# Mutations in a minibinder against a putative bacterial nucleotidyltransferase

Target sequence: MVDQSIVNSIKNYMLQLGVLGIHPEKVILFGSFATGKANELSDIDLIVIAPEFDGNRQIQLIKKLWKATSADNRIEPIPCGKDEWENNHSRPILEIARNEGIVFAA

Starting binder sequence: NNNLSAEVVEEEAVEVVDELMFLMRNPGASPKFIEKIIDLIEKLVDRVVEDEEDRDRIESLIDVLEQVVEEGGSAAVFKRQIRKVILEFLDLFN

Here is the predicted structure of the unmutated complex.
């Protein structure tokens, strides 16, 4: 079970993304908080799945992705397109998230 | 200042951020990988930035990356330093 403070941080991050104009379909928590191995130094590892990230990535979208980490500075966001999440199985980080991740839907 | 093609500069800037994000997740990365990132930043700066204040900010980012190469440290400290580099680099773009 993911600690409620982490759940709140993720929800606040998703809200902040929306304020900035990024509308994730879902966010995947992976890594130590997803596997129950987190400690006080652990990051909040997120795959941010949104159609805005399909195609060529724009610096302004990446800037927004990182600006939203003001919600919790432990958040390490990885952008992922909707088509990329559904169809690209060659990125090891996405496969880790698919195998162990906890889904937070918009 | 930013009269060069915005699309060329944008693609190069995205490459820098992609490499920094990879570095952040790989704290054992070789000094050569970090020097590659520094080279990418320097090439971008040489083509785009003429404002001395912006050059000073970028020099500070490079200093952090050089310190990471030289000092090492815990993974948590490493990640915090790379996060600062990412945020400051992104702040250069409007």
């Amino acid at each position: 079970m993911v600690d409620q403070s982490i759940v709140n941080s993720i929800k606040n991050y998703m809200l902040q993304l929306g304020v900035l104009g990024i509308h994730p379909e879902k966010v995947i928590l992976f890594g130590s908080f997803a596997t129950g191995k987190a400690n006080e130094l652990s990051d909040i590892d997120l795959i941010v799945i949104a159609p805005e990230f399909d195609g060529n990535r724009q610096i302004q979208l990446i800037k927004k992705l990182w600006k939203a980490t003001s919600a919790d500075n432990r958040i390490e966001p990885i952008p992922c397109g909707k088509d990329e999440w559904e169809n690209n199985h060659s990125r090891p980080i996405l496969e880790i998230a698919r195998n162990e991740g906890i889904v937070f839907a918009a | 200042n930013n009269n060069l093609s915005a699309e060329v500069v944008e693609e190069e800037a995205v490459e820098v951020v992609d490499e920094l994000m990879f570095l952040m997740r790989n704290p054992g990365a070789s000094p050569k990988f970090i020097e590659k990132i520094i080279d990418l930043i320097e090439k971008l700066v040489d083509r785009v930035v003429e404002d001395e204040e912006d050059r000073d900010r970028i020099e500070s980012l490079i200093d952090v990356l050089e310190q990471v190469v030289e000092e090492g440290g815990s993974a948590a400290v490493f990640k915090r330093q790379i996060r600062k580099v990412i945020l400051e680099f992104l702040d250069l773009f409007n």

Every structure and outcome described here was predicted by computation, and none was measured.

## Methionine 24 to glutamine, arginine 25 to histidine, lysine 79 to leucine

These mutations likely made the binder far looser than the baseline, the best design so far, which stayed in place unless a variant beat it. The binder's Arg25 had formed salt bridges with target Asp45 and Glu76, and its Lys79 with target Asp43 and Glu76, while its Met24 lay against target Trp66 and Glu76. No reliable pose emerged, plausibly because this acidic patch lost both positive partners.

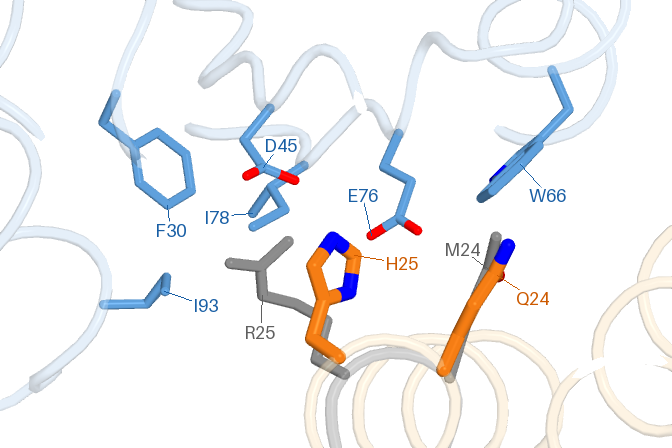
Arginine 25 to histidine and methionine 24 to glutamine, overlaid on the earlier pose near target Asp45, Trp66 and Glu76, with old side chains gray, new ones orange and target residues blue. Here and below, any dashes link polar atoms that lie close in one sampled model; the text goes by what most predictions agree on, which may be fewer bonds.

## Methionine 21 to tyrosine, isoleucine 86 to methionine, phenylalanine 93 to glutamate

If tested, this variant would be expected to fall far behind the baseline. The binder's Tyr21 touched target Ile78 instead of Trp66, while its Met86 still met Trp66. Its Glu93 stayed against target Ile59, putting a charge beside a hydrophobic side chain, which may have been costly.

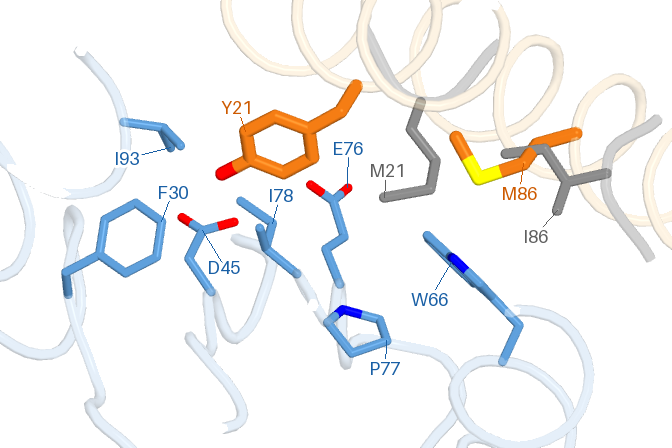
Methionine 21 to tyrosine and isoleucine 86 to methionine, with target Trp66 and Ile78.

## Leucine 90 to phenylalanine, asparagine 94 to aspartate

Predicted binding deteriorated against the baseline. The binder's Phe90 retained leucine's contacts with target Ile59, Ile62, Lys63 and Trp66, and its Asp94 traded a backbone hydrogen bond to target Gln60 for a salt bridge with Lys63. Binder Phe93, however, left Ile59 and moved its backbone bond from Lys63 to Gln60, suggesting a disturbed tail.

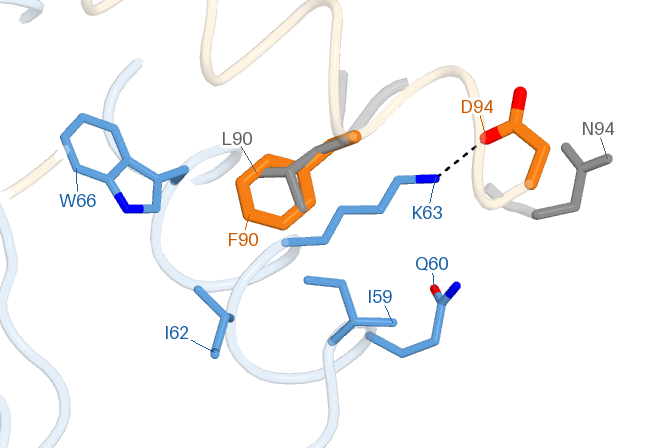
Leucine 90 to phenylalanine and asparagine 94 to aspartate, with target Ile59, Gln60 and Lys63.

## Lysine 79 to aspartate, leucine 90 to isoleucine, asparagine 94 to aspartate

Modelled affinity worsened. The binder's Asp79 replaced two salt bridges with a probably repulsive approach to target Asp43 and Glu76. Its Ile90 no longer reached target Ile59 or Ile62, and its Asp94 only grazed the surface.

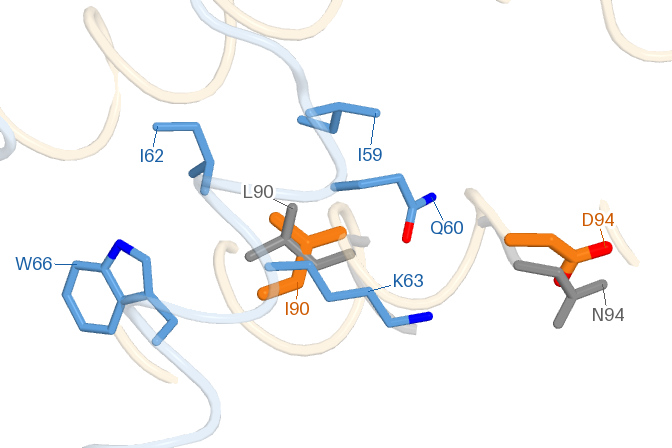
Leucine 90 to isoleucine and asparagine 94 to aspartate, with target Ile59, Ile62 and Lys63.

## Glutamate 10 to isoleucine, arginine 25 to tyrosine, phenylalanine 93 to leucine

The prediction was a large regression. The binder's Tyr25 hydrogen-bonded to target Asp45, but a neutral ring could not reproduce arginine's salt bridges. Its Ile10 lost glutamate's hydrogen bond to the backbone of target Ile59, while its Leu93 preserved the old contacts.

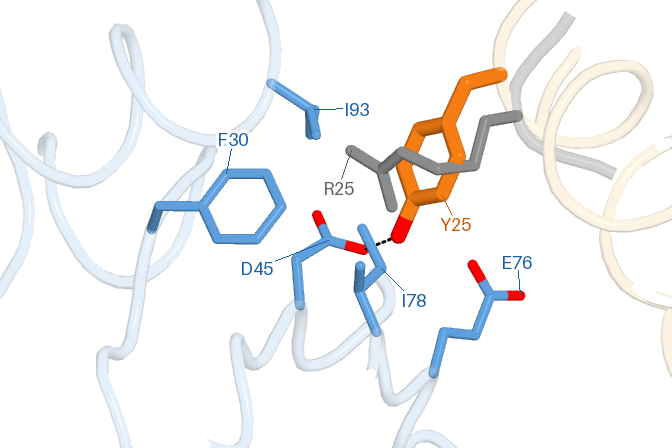
Arginine 25 to tyrosine, with target Asp45, Glu76 and Ile78.

## Arginine 83 to tyrosine, phenylalanine 93 to histidine, asparagine 94 to histidine

This variant was likely a much looser binder, and its placement was uncertain. The binder's Arg83 had hydrogen-bonded to target Thr69 and the backbone of Asn73, an arrangement a rigid ring may not match. The two tail mutations could also have contributed.

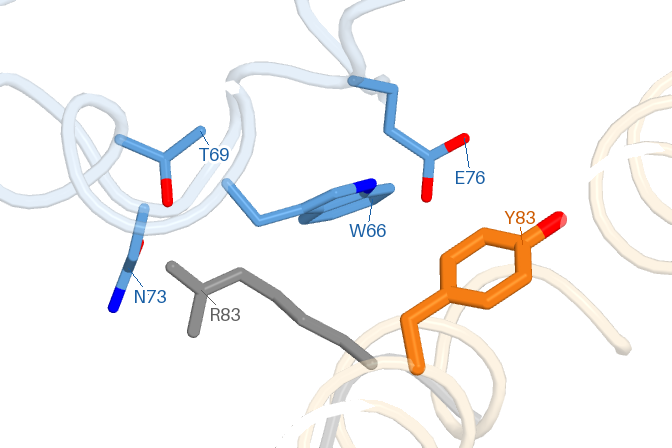
Arginine 83 to tyrosine, with target Thr69 and Asn73.

## Glutamate 10 to methionine, arginine 25 to glutamate

In a test, this pair would be expected to trail the baseline badly. The binder's Glu25 brought a negative charge close to target Glu76, probably turning attraction into repulsion. Its Met10 touched target Ile59 without a hydrogen bond, and its Asp18 lost a salt bridge to target Arg57.

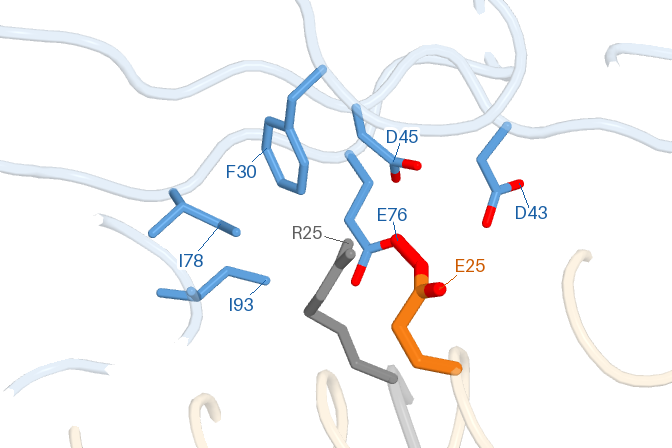
Arginine 25 to glutamate, with target Asp43, Asp45 and Glu76.

## Alanine 13 to glycine, leucine 40 to glutamate, arginine 83 to leucine

Computed binding deteriorated sharply. The binder's Leu83 rested on target Trp66, giving up the hydrogen bonds to Thr69 and Asn73, and its Gly13 all but lost target Ile59. Binder position 40 made no lasting target contact, although a charge there, like glycine within a helix, might have unsettled the fold.

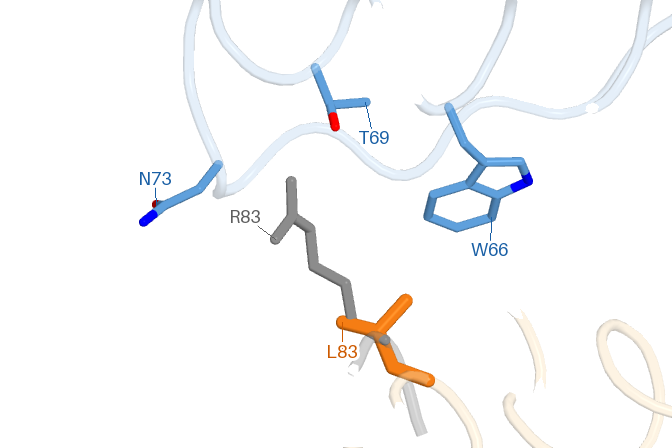
Arginine 83 to leucine, with target Trp66, Thr69 and Asn73.

## Arginine 83 to threonine, isoleucine 86 to tryptophan, leucine 90 to glutamate

Predicted affinity fell steeply, and no dependable complex was obtained. The binder's Ile86 and Leu90 had both leaned on target Trp66. Bulk at one position and charge at the other may have spoiled this hydrophobic contact, compounded by the loss of binder Arg83.

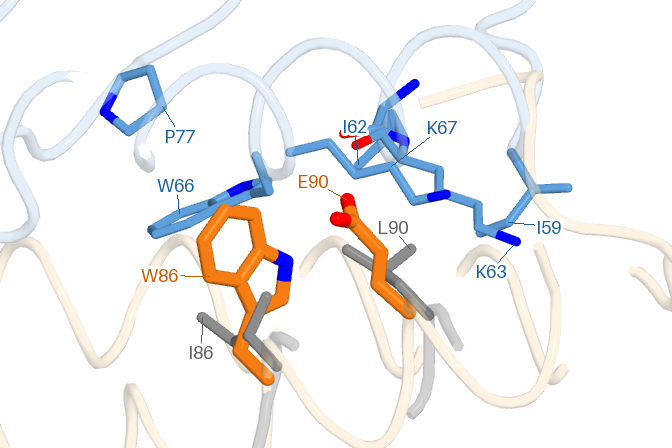
Leucine 90 to glutamate and isoleucine 86 to tryptophan, overlaid on the earlier pose near target Ile62 and Trp66.

## Arginine 83 to lysine, isoleucine 86 to phenylalanine, leucine 90 to phenylalanine

This was a major predicted step backward, with the binder's position unresolved. Lysine kept the charge but lacked arginine's broad hydrogen-bonding group, and two new rings may have crowded target Trp66.

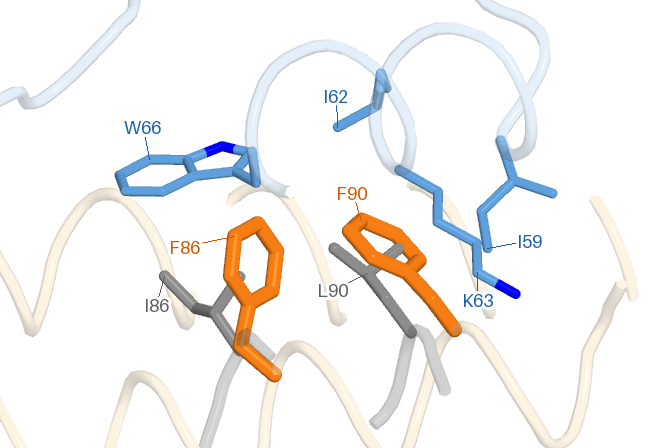
Leucine 90 to phenylalanine and isoleucine 86 to phenylalanine, with target Ile62 and Trp66.

## Leucine 90 to tyrosine, phenylalanine 93 to glutamine

These mutations likely loosened binding greatly, leaving no trustworthy pose. Both original binder residues had covered target Ile59, and more polar replacements may have suited that hydrophobic surface poorly.

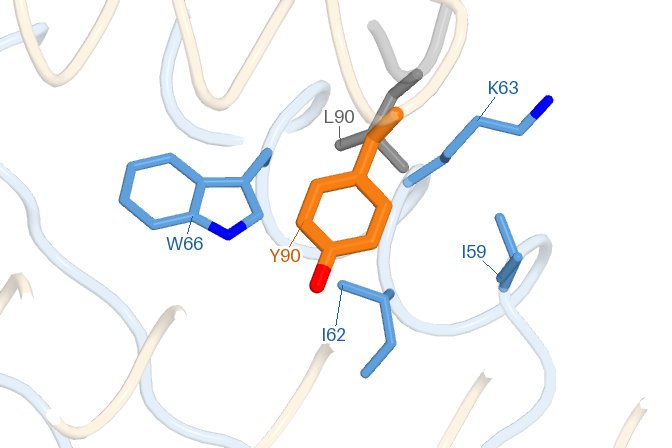
Leucine 90 to tyrosine, with target Ile59, Ile62, Lys63 and Trp66.

## Arginine 25 to asparagine, arginine 83 to threonine

At the bench, this variant would be expected to finish well behind the baseline. The binder's Asn25 scarcely reached target Glu76, and its Thr83 touched target Trp66 instead of Thr69 and Asn73. Short, neutral side chains apparently could not supply the arginines' polar links.

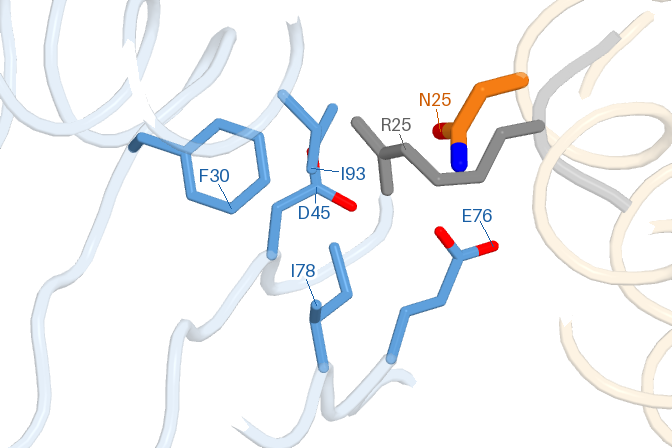
Arginine 25 to asparagine, with target Asp45 and Glu76.

## Glutamate 10 to asparagine, valine 14 to isoleucine, alanine 75 to leucine

Predicted binding improved, and this variant became the baseline. The binder's Asn10 hydrogen-bonded to the backbones of both target Arg57 and Ile59, where glutamate had bonded only to Ile59. An amide can donate as well as accept, which may suit this exposed backbone. Binder Ile14 gained target Gln58 but lost Ile62, and binder Leu75 made no persistent contact. No single mutation could be credited.

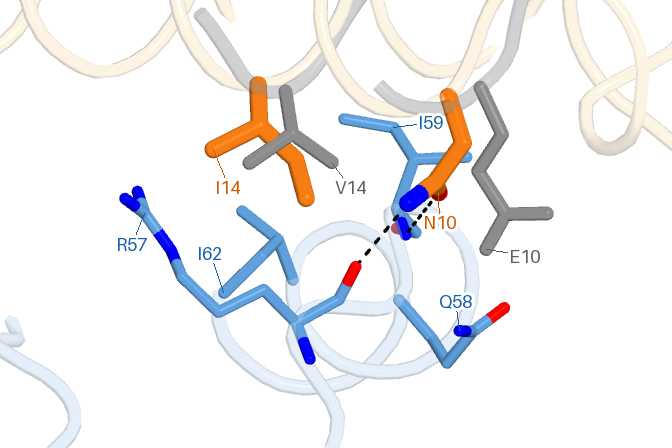
Valine 14 to isoleucine and glutamate 10 to asparagine, with target Arg57, Gln58 and Ile59.

## Methionine 21 to tryptophan, phenylalanine 93 to leucine

Modelled affinity declined from the new baseline. The binder's Trp21 met target Trp66 and Ile78, as methionine did in that baseline. Its Leu93 shifted a backbone bond from target Lys63 to Gln60, and its Leu90 lost target Ile62. These small differences did not clearly explain the result.

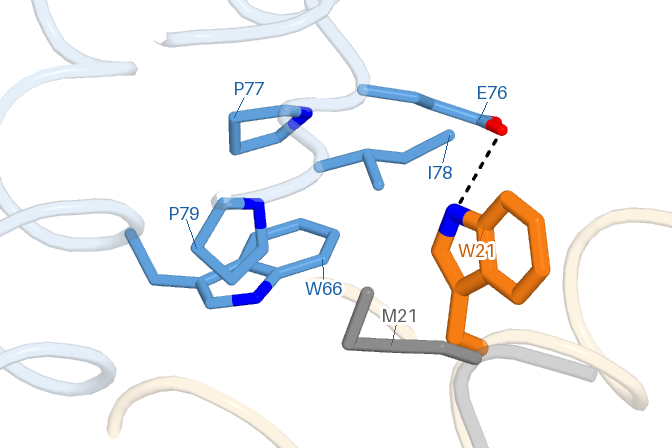
Methionine 21 to tryptophan, with target Trp66 and Ile78.

## Methionine 21 to leucine, arginine 83 to leucine, phenylalanine 93 to proline

A severe regression was predicted, without a credible pose. The binder's Leu83 could not supply arginine's hydrogen bond to target Thr69, and proline may have distorted the tail beside target Lys63. The role of binder Leu21 remained unclear.

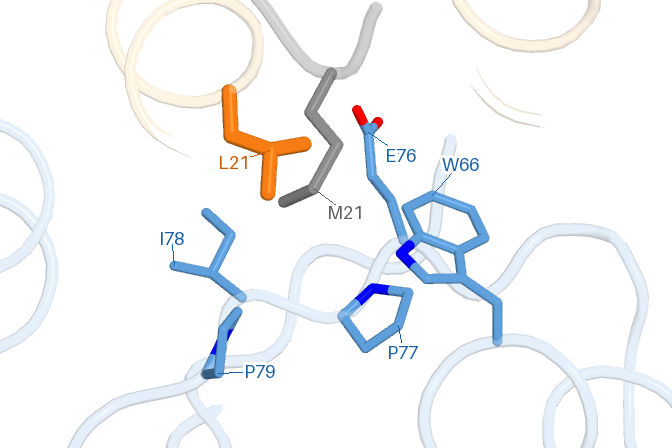
Methionine 21 to leucine, with target Trp66 and Ile78.

## Alanine 6 to leucine, isoleucine 14 to valine, leucine 90 to valine

The binder was likely neither tighter nor looser, and the baseline stood. Its Val14 touched only target Ile59, its Val90 only target Lys63, and its Leu6 nothing consistently. A new salt bridge from binder Asp91 to target Lys67 may have compensated, or the lost packing may have mattered little.

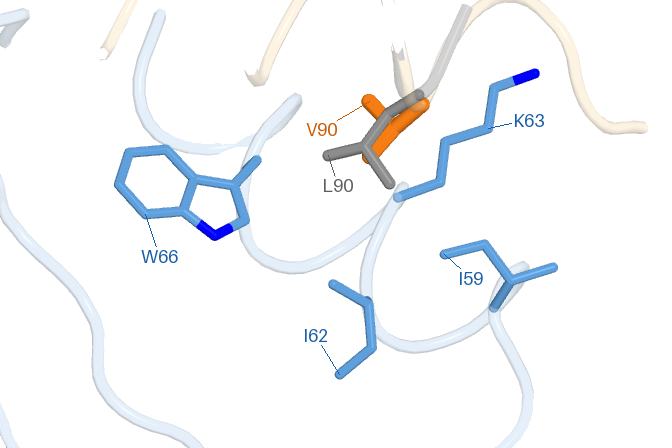
Leucine 90 to valine, with target Ile59, Ile62, Lys63 and Trp66.

## Methionine 21 to glutamine, methionine 24 to arginine

If tested, this variant would be expected to beat the baseline, which it replaced. The binder's Arg24 formed salt bridges with target Asp43 and Glu76, where methionine had merely touched Glu76. Its Gln21 kept target Trp66, exchanged Ile78 for Glu76 and hydrogen-bonded to the backbone of Pro77. Although binder Lys79 lost its bridge to Glu76, the pair seemed to complement this acidic region better.

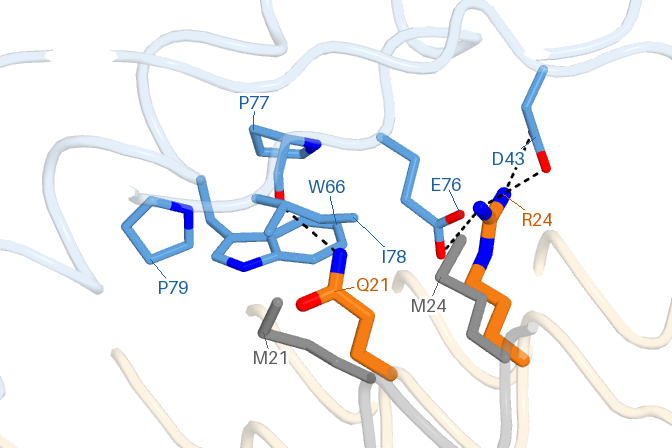
Methionine 21 to glutamine and methionine 24 to arginine, with target Asp43, Trp66, Glu76 and Pro77.

## Isoleucine 14 to valine, alanine 76 to leucine

Computed binding held steady, and neither mutation was kept. The binder's Val14 lost target Arg57 and Gln58 but retained Ile59, while its Leu76 settled against target Leu41, which alanine had only brushed. The effects may have been small or offsetting.

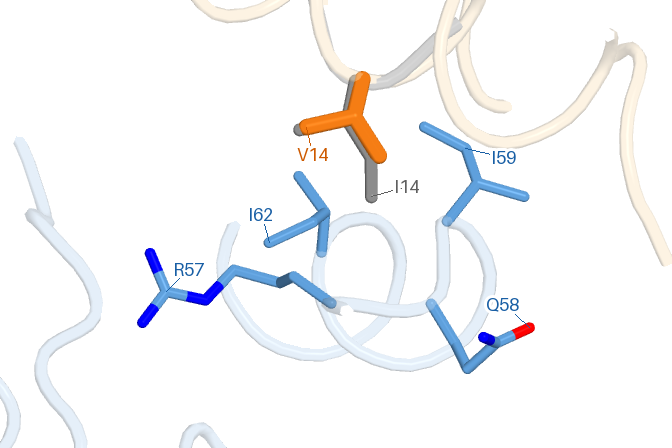
Isoleucine 14 to valine, with target Arg57, Gln58 and Ile59.

## Leucine 87 to phenylalanine, leucine 90 to proline, aspartate 91 to glutamate

Predicted affinity dropped greatly, and the binder could not be placed with confidence. Proline probably disrupted the helix that held binder Leu87 and Leu90 against target Trp66, though the larger Phe87 may also have interfered. Binder Asp91 had hardly contacted the target.

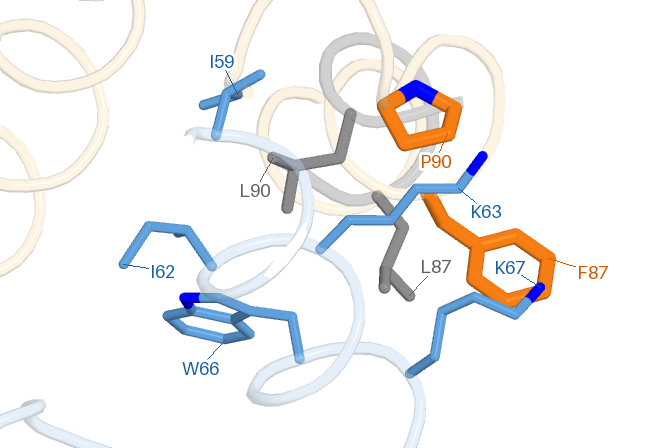
Leucine 90 to proline and leucine 87 to phenylalanine, overlaid on the earlier pose near target Lys63 and Trp66.

## The resulting design and the target's preferences

The best design carried Asn10, Ile14, Gln21, Arg24 and Leu75. It was predicted to bind better than the starting design, with a confidently modelled interface.

Final binder sequence: NNNLSAEVVNEEAIEVVDELQFLRRNPGASPKFIEKIIDLIEKLVDRVVEDEEDRDRIESLIDVLEQVVEEGGSLAVFKRQIRKVILEFLDLFN

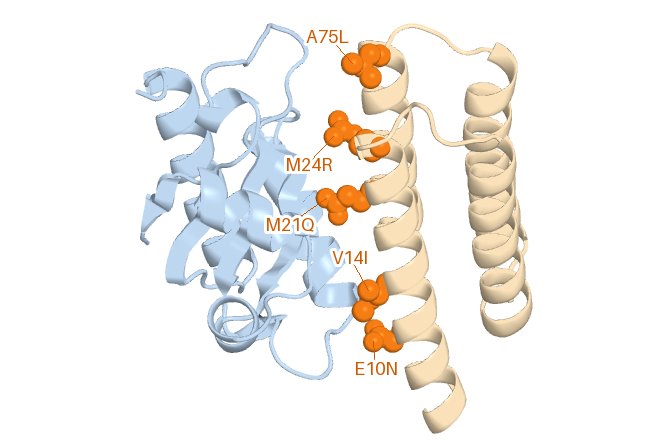
The whole final complex, with the target pale blue, the binder pale orange and side chains that differ from the start as orange spheres.

The predictions favored positive charge at binder positions 24, 25 and 79, facing target Asp43, Asp45 and Glu76. They also favored arginine at binder position 83, beside target Thr69 and Asn73, and amides at binder positions 10 and 21, bonding to the target backbone.

The hydrophobic surface of target Ile59, Ile62 and Trp66 was best served by the binder's Ala13, Val17, Ile86, Leu87, Leu90 and Phe93. Valine appeared tolerable at binder position 14 and, in one combination, at 90.

Because mutations always came in groups, individual roles remained inferences. The predictions argued against replacing binder Arg25 or Arg83, facing the acidic patch with acids, putting larger rings at binder positions 21, 86 or 90, and introducing charge or proline at 90 or 93.